Biochemist: A proline on the target sits among the binder's aromatic rings, so let's start there. The target is a YbaK/aminoacyl-tRNA synthetase-associated domain-containing protein from Vibrio, and the design is a 64-residue minibinder.

The target sequence is: MSKNNPLVAILDRHQIPYTLHSQSYSTRTIEETAQARGISADSMLKCVLMRDLDDQLYLACTRGTKRVIPQAVRSHFDCRRVTCVAPTDVESRCGYALGTVNPVLLPTSVFRVFDHHIALAESITISSGNPLLGIGIKYADLIELCRLLGHPVLVSSVR

The starting binder is: NAFKRMLRKMTLEELKELLEELIEEFHRTGSKEVFRKYIATMKEIIKRNKEQERRERRHGIKRQ

A model of the two together, with the target as the first chain:
Amino acid sequence: MSKNNPLVAILDRHQIPYTLHSQSYSTRTIEETAQARGISADSMLKCVLMRDLDDQLYLACTRGTKRVIPQAVRSHFDCRRVTCVAPTDVESRCGYALGTVNPVLLPTSVFRVFDHHIALAESITISSGNPLLGIGIKYADLIELCRLLGHPVLVSSVR
Amino acid sequence: NAFKRMLRKMTLEELKELLEELIEEFHRTGSKEVFRKYIATMKEIIKRNKEQERRERRHGIKRQ
């Protein structure tokens, strides 16, 4: 149990029920991670860090089996171009290693859009900031937690 | 647009107050128009903070 994990601490403070999904080794893809944790990739939250020409950061989230299309994300924000942050740049831009990014721990200055199909999974597993630890929570609780932390989330299409 | 022009005339303190009001209104209503106002307001705040940082770095450099 990762008692020092900041996302776990937030969940405990707000009395939000969660499950822990650990793995004993690092993985590179959502598919490998789902297998290592014994869960469905479709029940995992995929978080894609993106940037525009002014270096504004965006987090686009969808179910683990789906893709994020940059043009669909751009249509929700008043910006001319949005691209995925290069894998080698993710940690330097947001403080979290590739594959460990979650919508709760990033500052409010990162703009958030969640795909509307995430709600079809009653519970989802999100990254904890620790590559060996996933956190399962109800989707409704994830949305409410973002609201409580002052993180506006647009629920719409990312594809 | 007129909203963005209004933002440019506001102080940083006024922008922060507006931001909090827009966040609360968005959570209450789910309005995409309110969300876009939140986006524009946050972008203006970030721009102001970057400009202030640049001024402070320039004035903090000593000639030796």

Structural biologist: Every structure and binding outcome here is computed, not measured. That proline is target P152, surrounded by I23 and F26 from the binder's second helix and F35 and Y38 from its third. The third helix also covers target F77 and F111, while binder K4 forms a salt bridge with target D78.

Biochemist: Binder K50, in the third helix, only grazes target D54. Does K50->R help or hurt?

Structural biologist: Neither, by prediction, so the starting design remains the running best. The arginine donates a hydrogen bond to the backbone of target D54, but competition from water may leave that bond worth little.

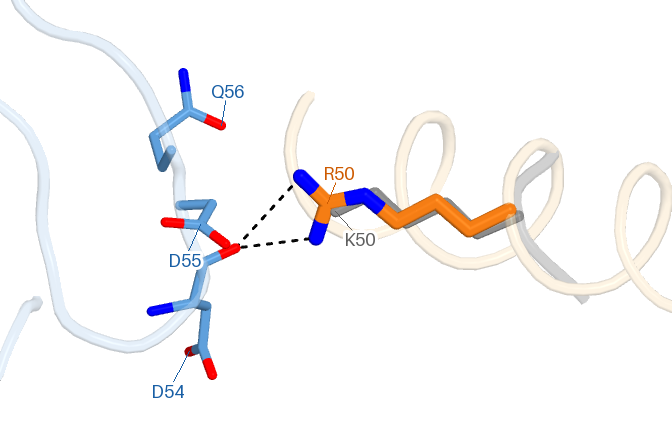
Binder K50->R near target D54, D55 and Q56, with the old side chain gray, the new one orange and target residues blue. Each close-up shows one of several predicted models, with close polar atoms joined by dashes; the text follows the consensus of the predictions, so the two can differ.

Biochemist: Binder H27, in the second helix, rests against target R147. What does H27->D do to the strength of the complex?

Structural biologist: It is predicted to weaken it greatly. The aspartate hardly reaches target R147. Opposite charges attract, but this short side chain probably gives up more in packing than its charge recovers.

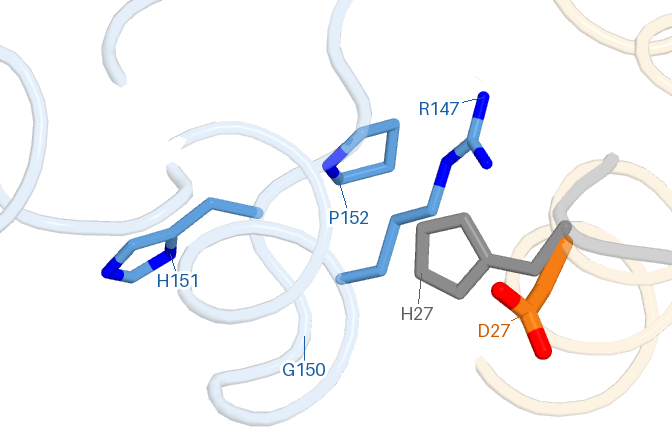
Binder H27->D beside target R147, H151 and P152.

Biochemist: Binder Y38 lies against target F111 and P152 and hydrogen-bonds to the T108 backbone, while binder I39 contacts target F77 and F111. How would you characterise the impact of Y38->R with I39->E on the bound state?

Structural biologist: The modelled bound state is severely destabilised, and no reliable placement of the binder emerges. Putting charges on a hydrophobic patch is a likely cause, though the effects of the two changes can't be separated.

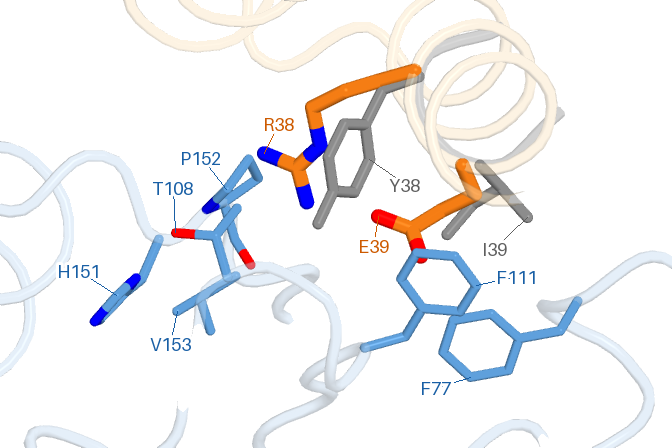
Binder Y38->R and I39->E, overlaid on the earlier design's pose, with target F77, T108, F111 and P152.

Biochemist: Back to binder H27 and its contact with target R147. Claim: the H27->R variant and the running best bind about equally. True or false?

Structural biologist: True, as predicted affinities go, so histidine stays. The arginine lies along target R147 and L148, and binder K43 gains a hydrogen bond to the backbone of target F77. Since a like charge is tolerated where aspartate is not, reach and packing seem to matter more here than charge.

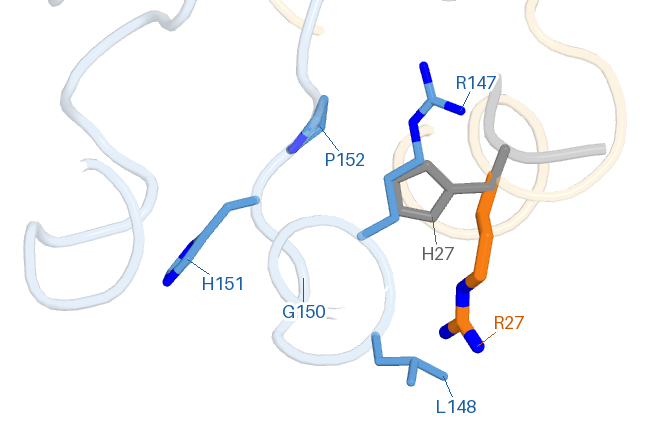
Binder H27->R beside target R147, L148 and P152.

Biochemist: Binder F35 nestles among target F77, P152 and L154. Binder K43 touches target F111 and hydrogen-bonds to the D78 backbone. Does F35->H with K43->A help or hurt?

Structural biologist: It hurts predicted binding badly, and the binder's position becomes uncertain. Histidine is smaller and more polar than phenylalanine, and alanine lacks lysine's reach and amino group. Either loss could be responsible.

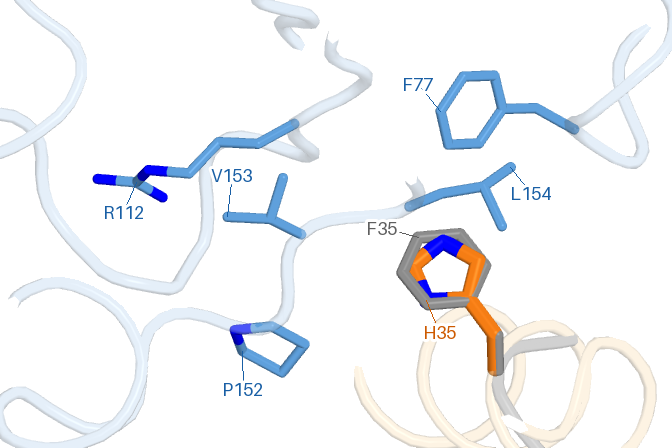
Binder F35->H, overlaid on the earlier design's pose, with target F77, P152 and L154.

Biochemist: Binder R36, in the third helix, just brushes target S75 and H76. What does R36->K do to the strength of the complex?

Structural biologist: Nothing notable in the prediction, and arginine is retained. The lysine makes no lasting contact with the target, so there was probably little to lose at this position.

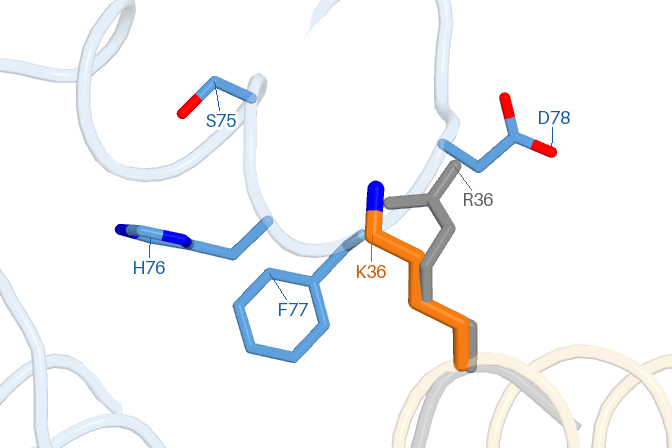
Binder R36->K near target S75, H76 and D78.

Biochemist: Further along that helix, binder M42 leans on target T108, S109 and F111. How does M42->K affect the bound state?

Structural biologist: The computed bound state is stabilised, and this variant becomes the running best. The lysine still lies against target F111 and hydrogen-bonds to T108. Binder Y38 loses its bond to that threonine's backbone, while binder K43 gains one to target Y58. Lysine plausibly suits this boundary, offering a hydrocarbon stem to the ring and a polar tip to the threonine.

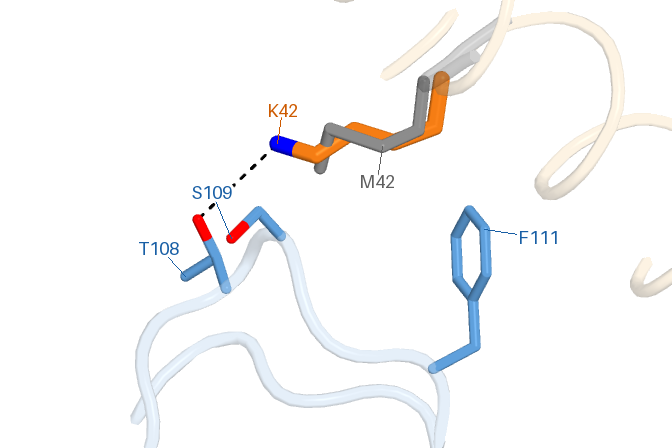
Binder M42->K with target T108, S109 and F111.

Biochemist: Binder F26 covers target P152 and V153, and its neighbour H27 meets target R147. Claim: a variant adding F26->Y and H27->D binds about as well as the running best. True or false?

Structural biologist: False; it is expected to bind far worse. The tyrosine trades the old packing for a hydrogen bond to the backbone of target V153, and the aspartate scarcely meets target R147. H27->D was very costly alone, so it may explain much of this.

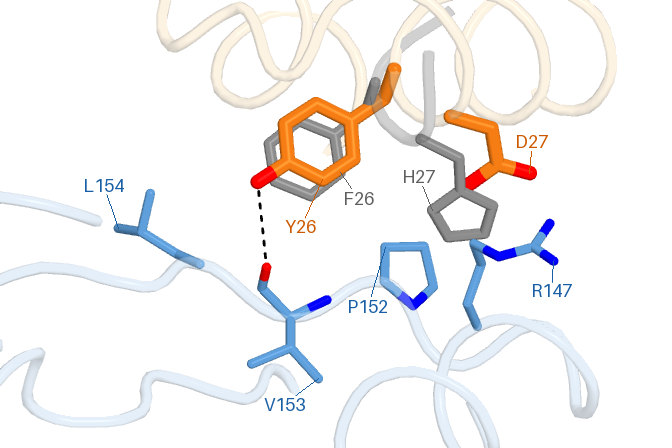
Binder F26->Y and H27->D with target R147, P152 and V153.

Biochemist: Then take binder F26 alone, on target P152 and V153. Does F26->Y help or hurt?

Structural biologist: It hurts predicted binding. The tyrosine hydrogen-bonds to the backbone of target V153 and V155 and contacts L154. Binder H27 and K32 gain hydrogen bonds to target R147 and S156, respectively, while binder F35 exchanges target F77 for V153. The added bonds apparently don't repay the ring packing lost at target P152 and F77.

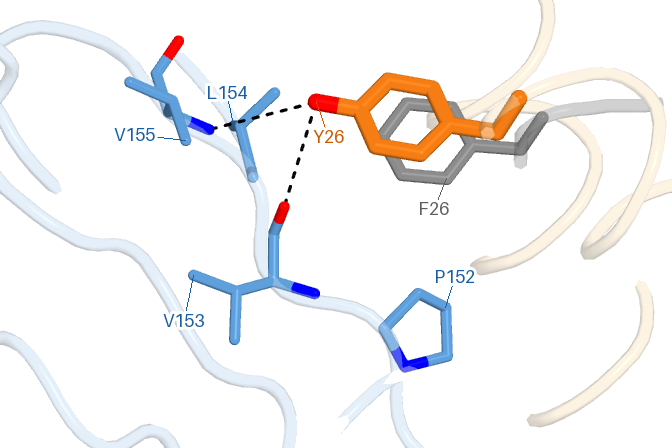
Binder F26->Y with target P152, V153, L154 and V155.

Biochemist: Binder F35 sits against target F77, P152 and L154. What does F35->Y do to the strength of the complex?

Structural biologist: It weakens the modelled complex. The ring keeps those partners and adds a hydrogen bond to the backbone of target R112, so the contacts don't explain the loss. Perhaps stripping water from the hydroxyl costs more than the bond returns.

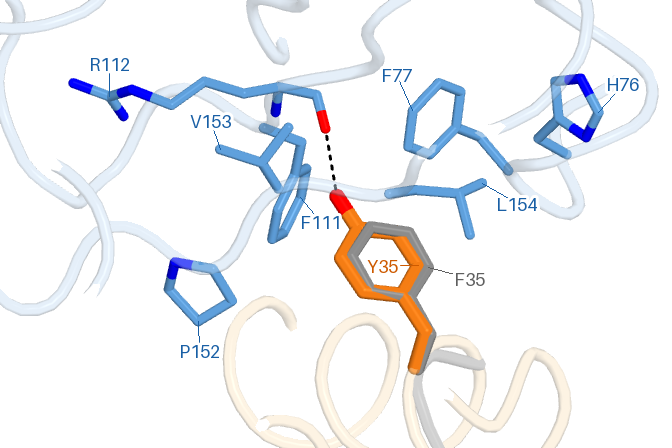
Binder F35->Y among target F77, R112, P152 and L154.

Biochemist: Binder Y38 now rests on target F111 and P152, and binder I39 on target F77 and F111. How would you characterise the impact of Y38->W with I39->L?

Structural biologist: The bound state is predicted to be strongly destabilised, with no trustworthy arrangement from which to read contacts. Both replacements are hydrophobic, which suggests that shape matters too, whether the trouble is the larger ring, the shifted branch or both.

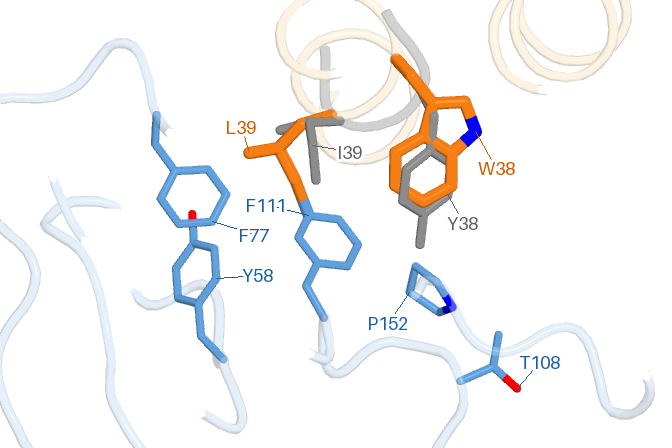
Binder Y38->W and I39->L with target F77, F111 and P152.

Biochemist: Binder F35 and I39 share target F77, with the former also on target P152 and L154 and the latter on F111. Claim: the variant with F35->H and I39->V binds about as well as the running best. True or false?

Structural biologist: False; its computed binding is much worse, and its docking is unresolved. Both variants containing F35->H fare this way, which casts suspicion on a polar ring in that hydrophobic spot, but neither isolates it.

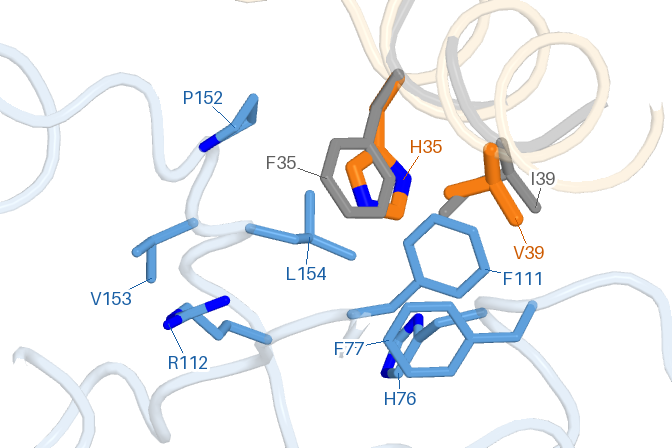
Binder F35->H and I39->V, overlaid on the earlier design's pose, with target F77, F111, P152 and L154.

Biochemist: The ring of binder Y38 contacts target F111 and P152. Does removing its hydroxyl, Y38->F, help or hurt?

Structural biologist: It hurts a great deal in the prediction. The ring keeps both partners, yet the hydrogen bonds from binder K42 to target T108 and from binder K43 to target Y58 disappear. The hydroxyl may help organise this polar edge, even without a direct bond to the target in the running best.

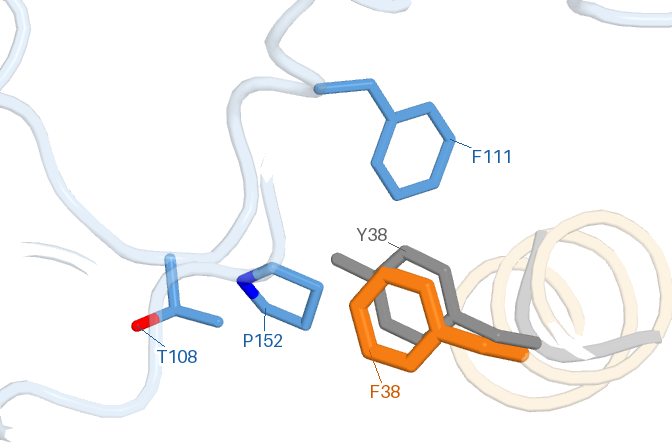
Binder Y38->F with target T108, F111 and P152.

Biochemist: Binder I39 presses on target F77 and F111, while binder K50 skims target D54. What do I39->L and K50->Y together do to the strength of the complex?

Structural biologist: They are expected to weaken it sharply, and the model offers no dependable binding geometry. Leucine at binder position 39 now features in two heavy losses, so its shape may fit poorly, though the accompanying change could be responsible each time.

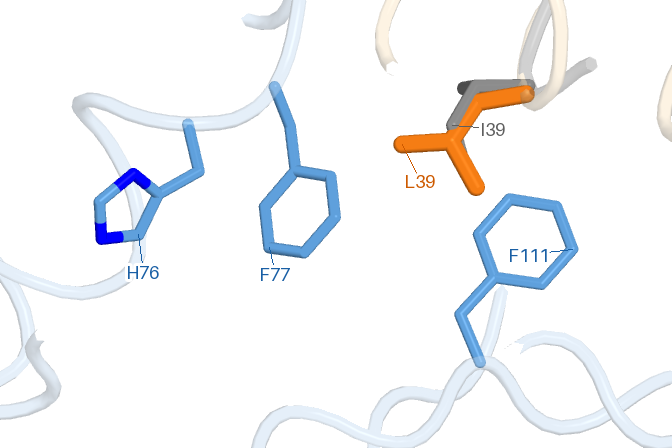
Binder I39->L beside target H76, F77 and F111.

Biochemist: Take those same binder residues, I39 on target F77 and F111 and K50 near target D54. How do I39->V and K50->R affect the bound state?

Structural biologist: The predicted bound state is stabilised, and both changes join K42 in the running best. Valine keeps contact with both target rings, the arginine hydrogen-bonds to the backbone of target D54, and binder K32 gains a bond to target S156. Valine branches at the same carbon as isoleucine and may fit more easily. K50->R was neutral in the starting design, but neither change appears alone on this background, so the gain belongs to the pair.

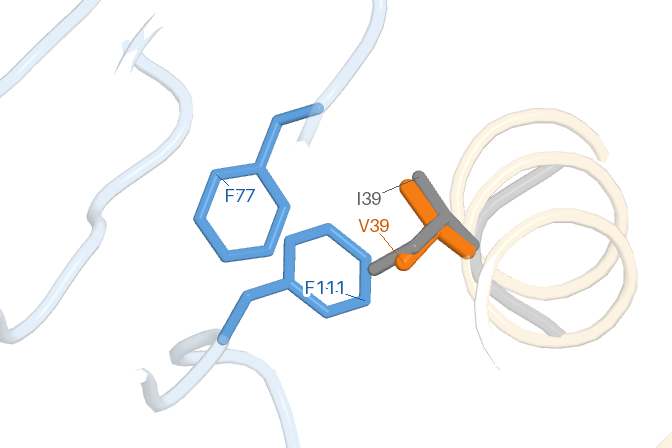
Binder I39->V with target F77 and F111.

Biochemist: Binder F26 still lies over target P152 and V153. Claim: the F26->L variant and the running best bind about equally. True or false?

Structural biologist: False; the variant is predicted to bind far more weakly. Leucine makes only glancing contact with target P152. Taken with the tyrosine result, this suggests a need for a broad, flat ring without a polar tip.

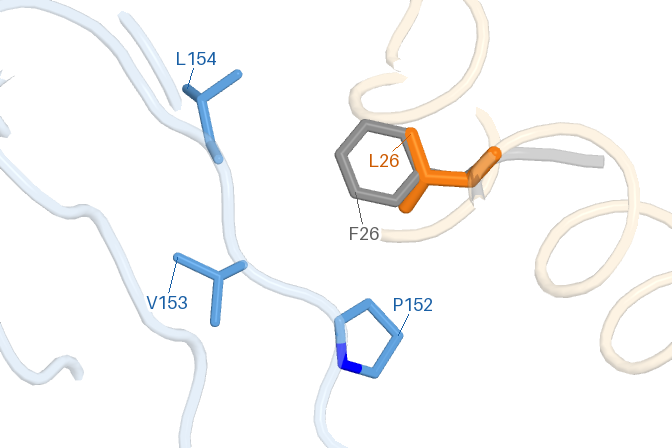
Binder F26->L with target P152, V153 and L154.

Biochemist: Binder K32, early in the third helix, hydrogen-bonds to target S156. Does K32->Y help or hurt?

Structural biologist: Neither, in the computed result, so lysine stays. The tyrosine instead hydrogen-bonds to target H76 and lies against H76 and L154. It looks like an even exchange of contacts.

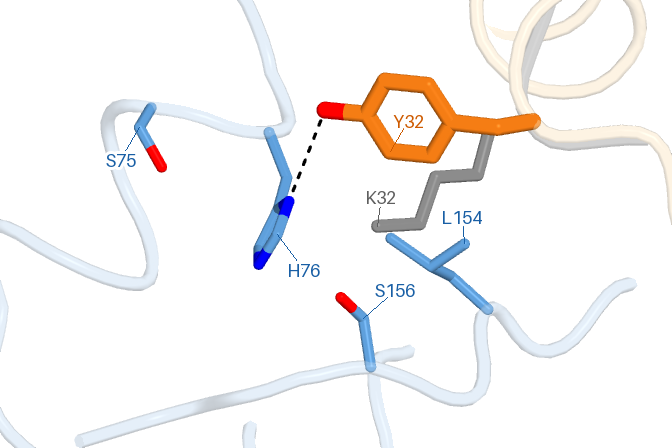
Binder K32->Y near target H76, L154 and S156.

Biochemist: Binder F35 touches target F77, P152 and L154, and binder Y38 touches target F111 and P152. What does F35->V with Y38->I do to the strength of the complex?

Structural biologist: It weakens the predicted complex drastically, leaving no well-defined placement. Smaller, branched side chains probably can't span the surface the rings cover, although the share of each change is unknown.

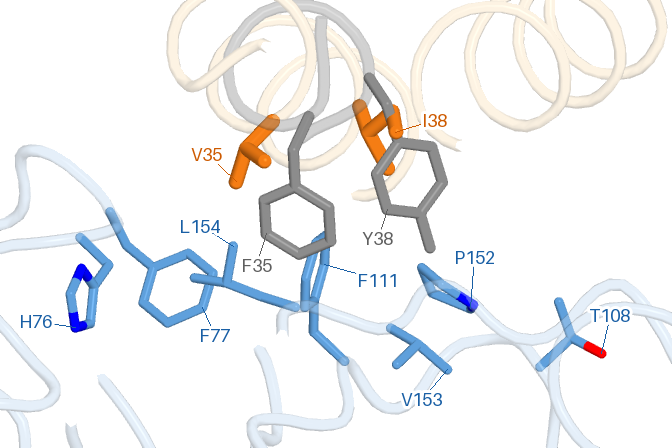
Binder F35->V and Y38->I with target F77, F111, P152 and L154.

Biochemist: Which design comes out best overall?

Structural biologist: The one carrying M42->K, I39->V and K50->R. It is predicted to bind better than the starting design, and its interface is modelled with confidence.

Its sequence is: NAFKRMLRKMTLEELKELLEELIEEFHRTGSKEVFRKYVATKKEIIKRNREQERRERRHGIKRQ

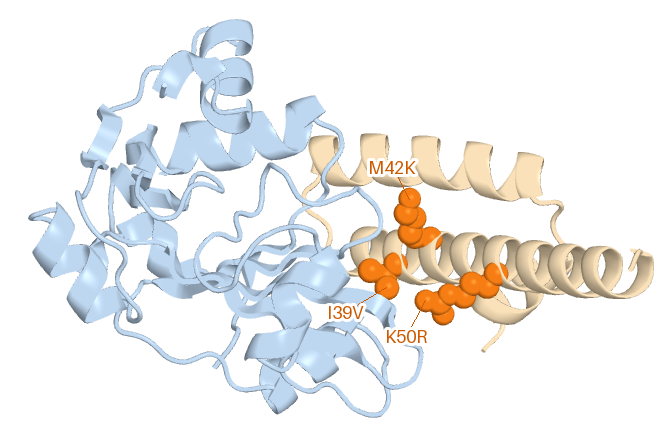
The whole final complex, with the target pale blue, the binder pale orange and the side chains that differ from the start as orange spheres.

Biochemist: So what does this target want from a binder?

Structural biologist: The predictions favor a closely fitted hydrophobic core over target P152, F77 and F111. On the binder, that means phenylalanine at 26 and 35, tyrosine with its hydroxyl at 38, and valine or isoleucine at 39, with valine accompanied by arginine at 50 in the best design.

Around that core, they favor binder side chains with reach: histidine or arginine at 27 against target R147, and lysines at 42 and 43 that lay their stems on target F111. In the final model binder K43 hydrogen-bonds to target Y58 and the F77 backbone, though the bond from binder K42 to target T108 is no longer evident. Binder positions 32 and 36 tolerate the alternatives tried.

The predictions argue against aspartate at binder position 27, leucine at 26, an added hydroxyl at 26 or 35, and removal of the one at 38. They also disfavor the paired changes that put charges into the core or reshape its rings. An extra hydrogen bond alone is no assurance of better predicted binding, so preserve the ring packing first.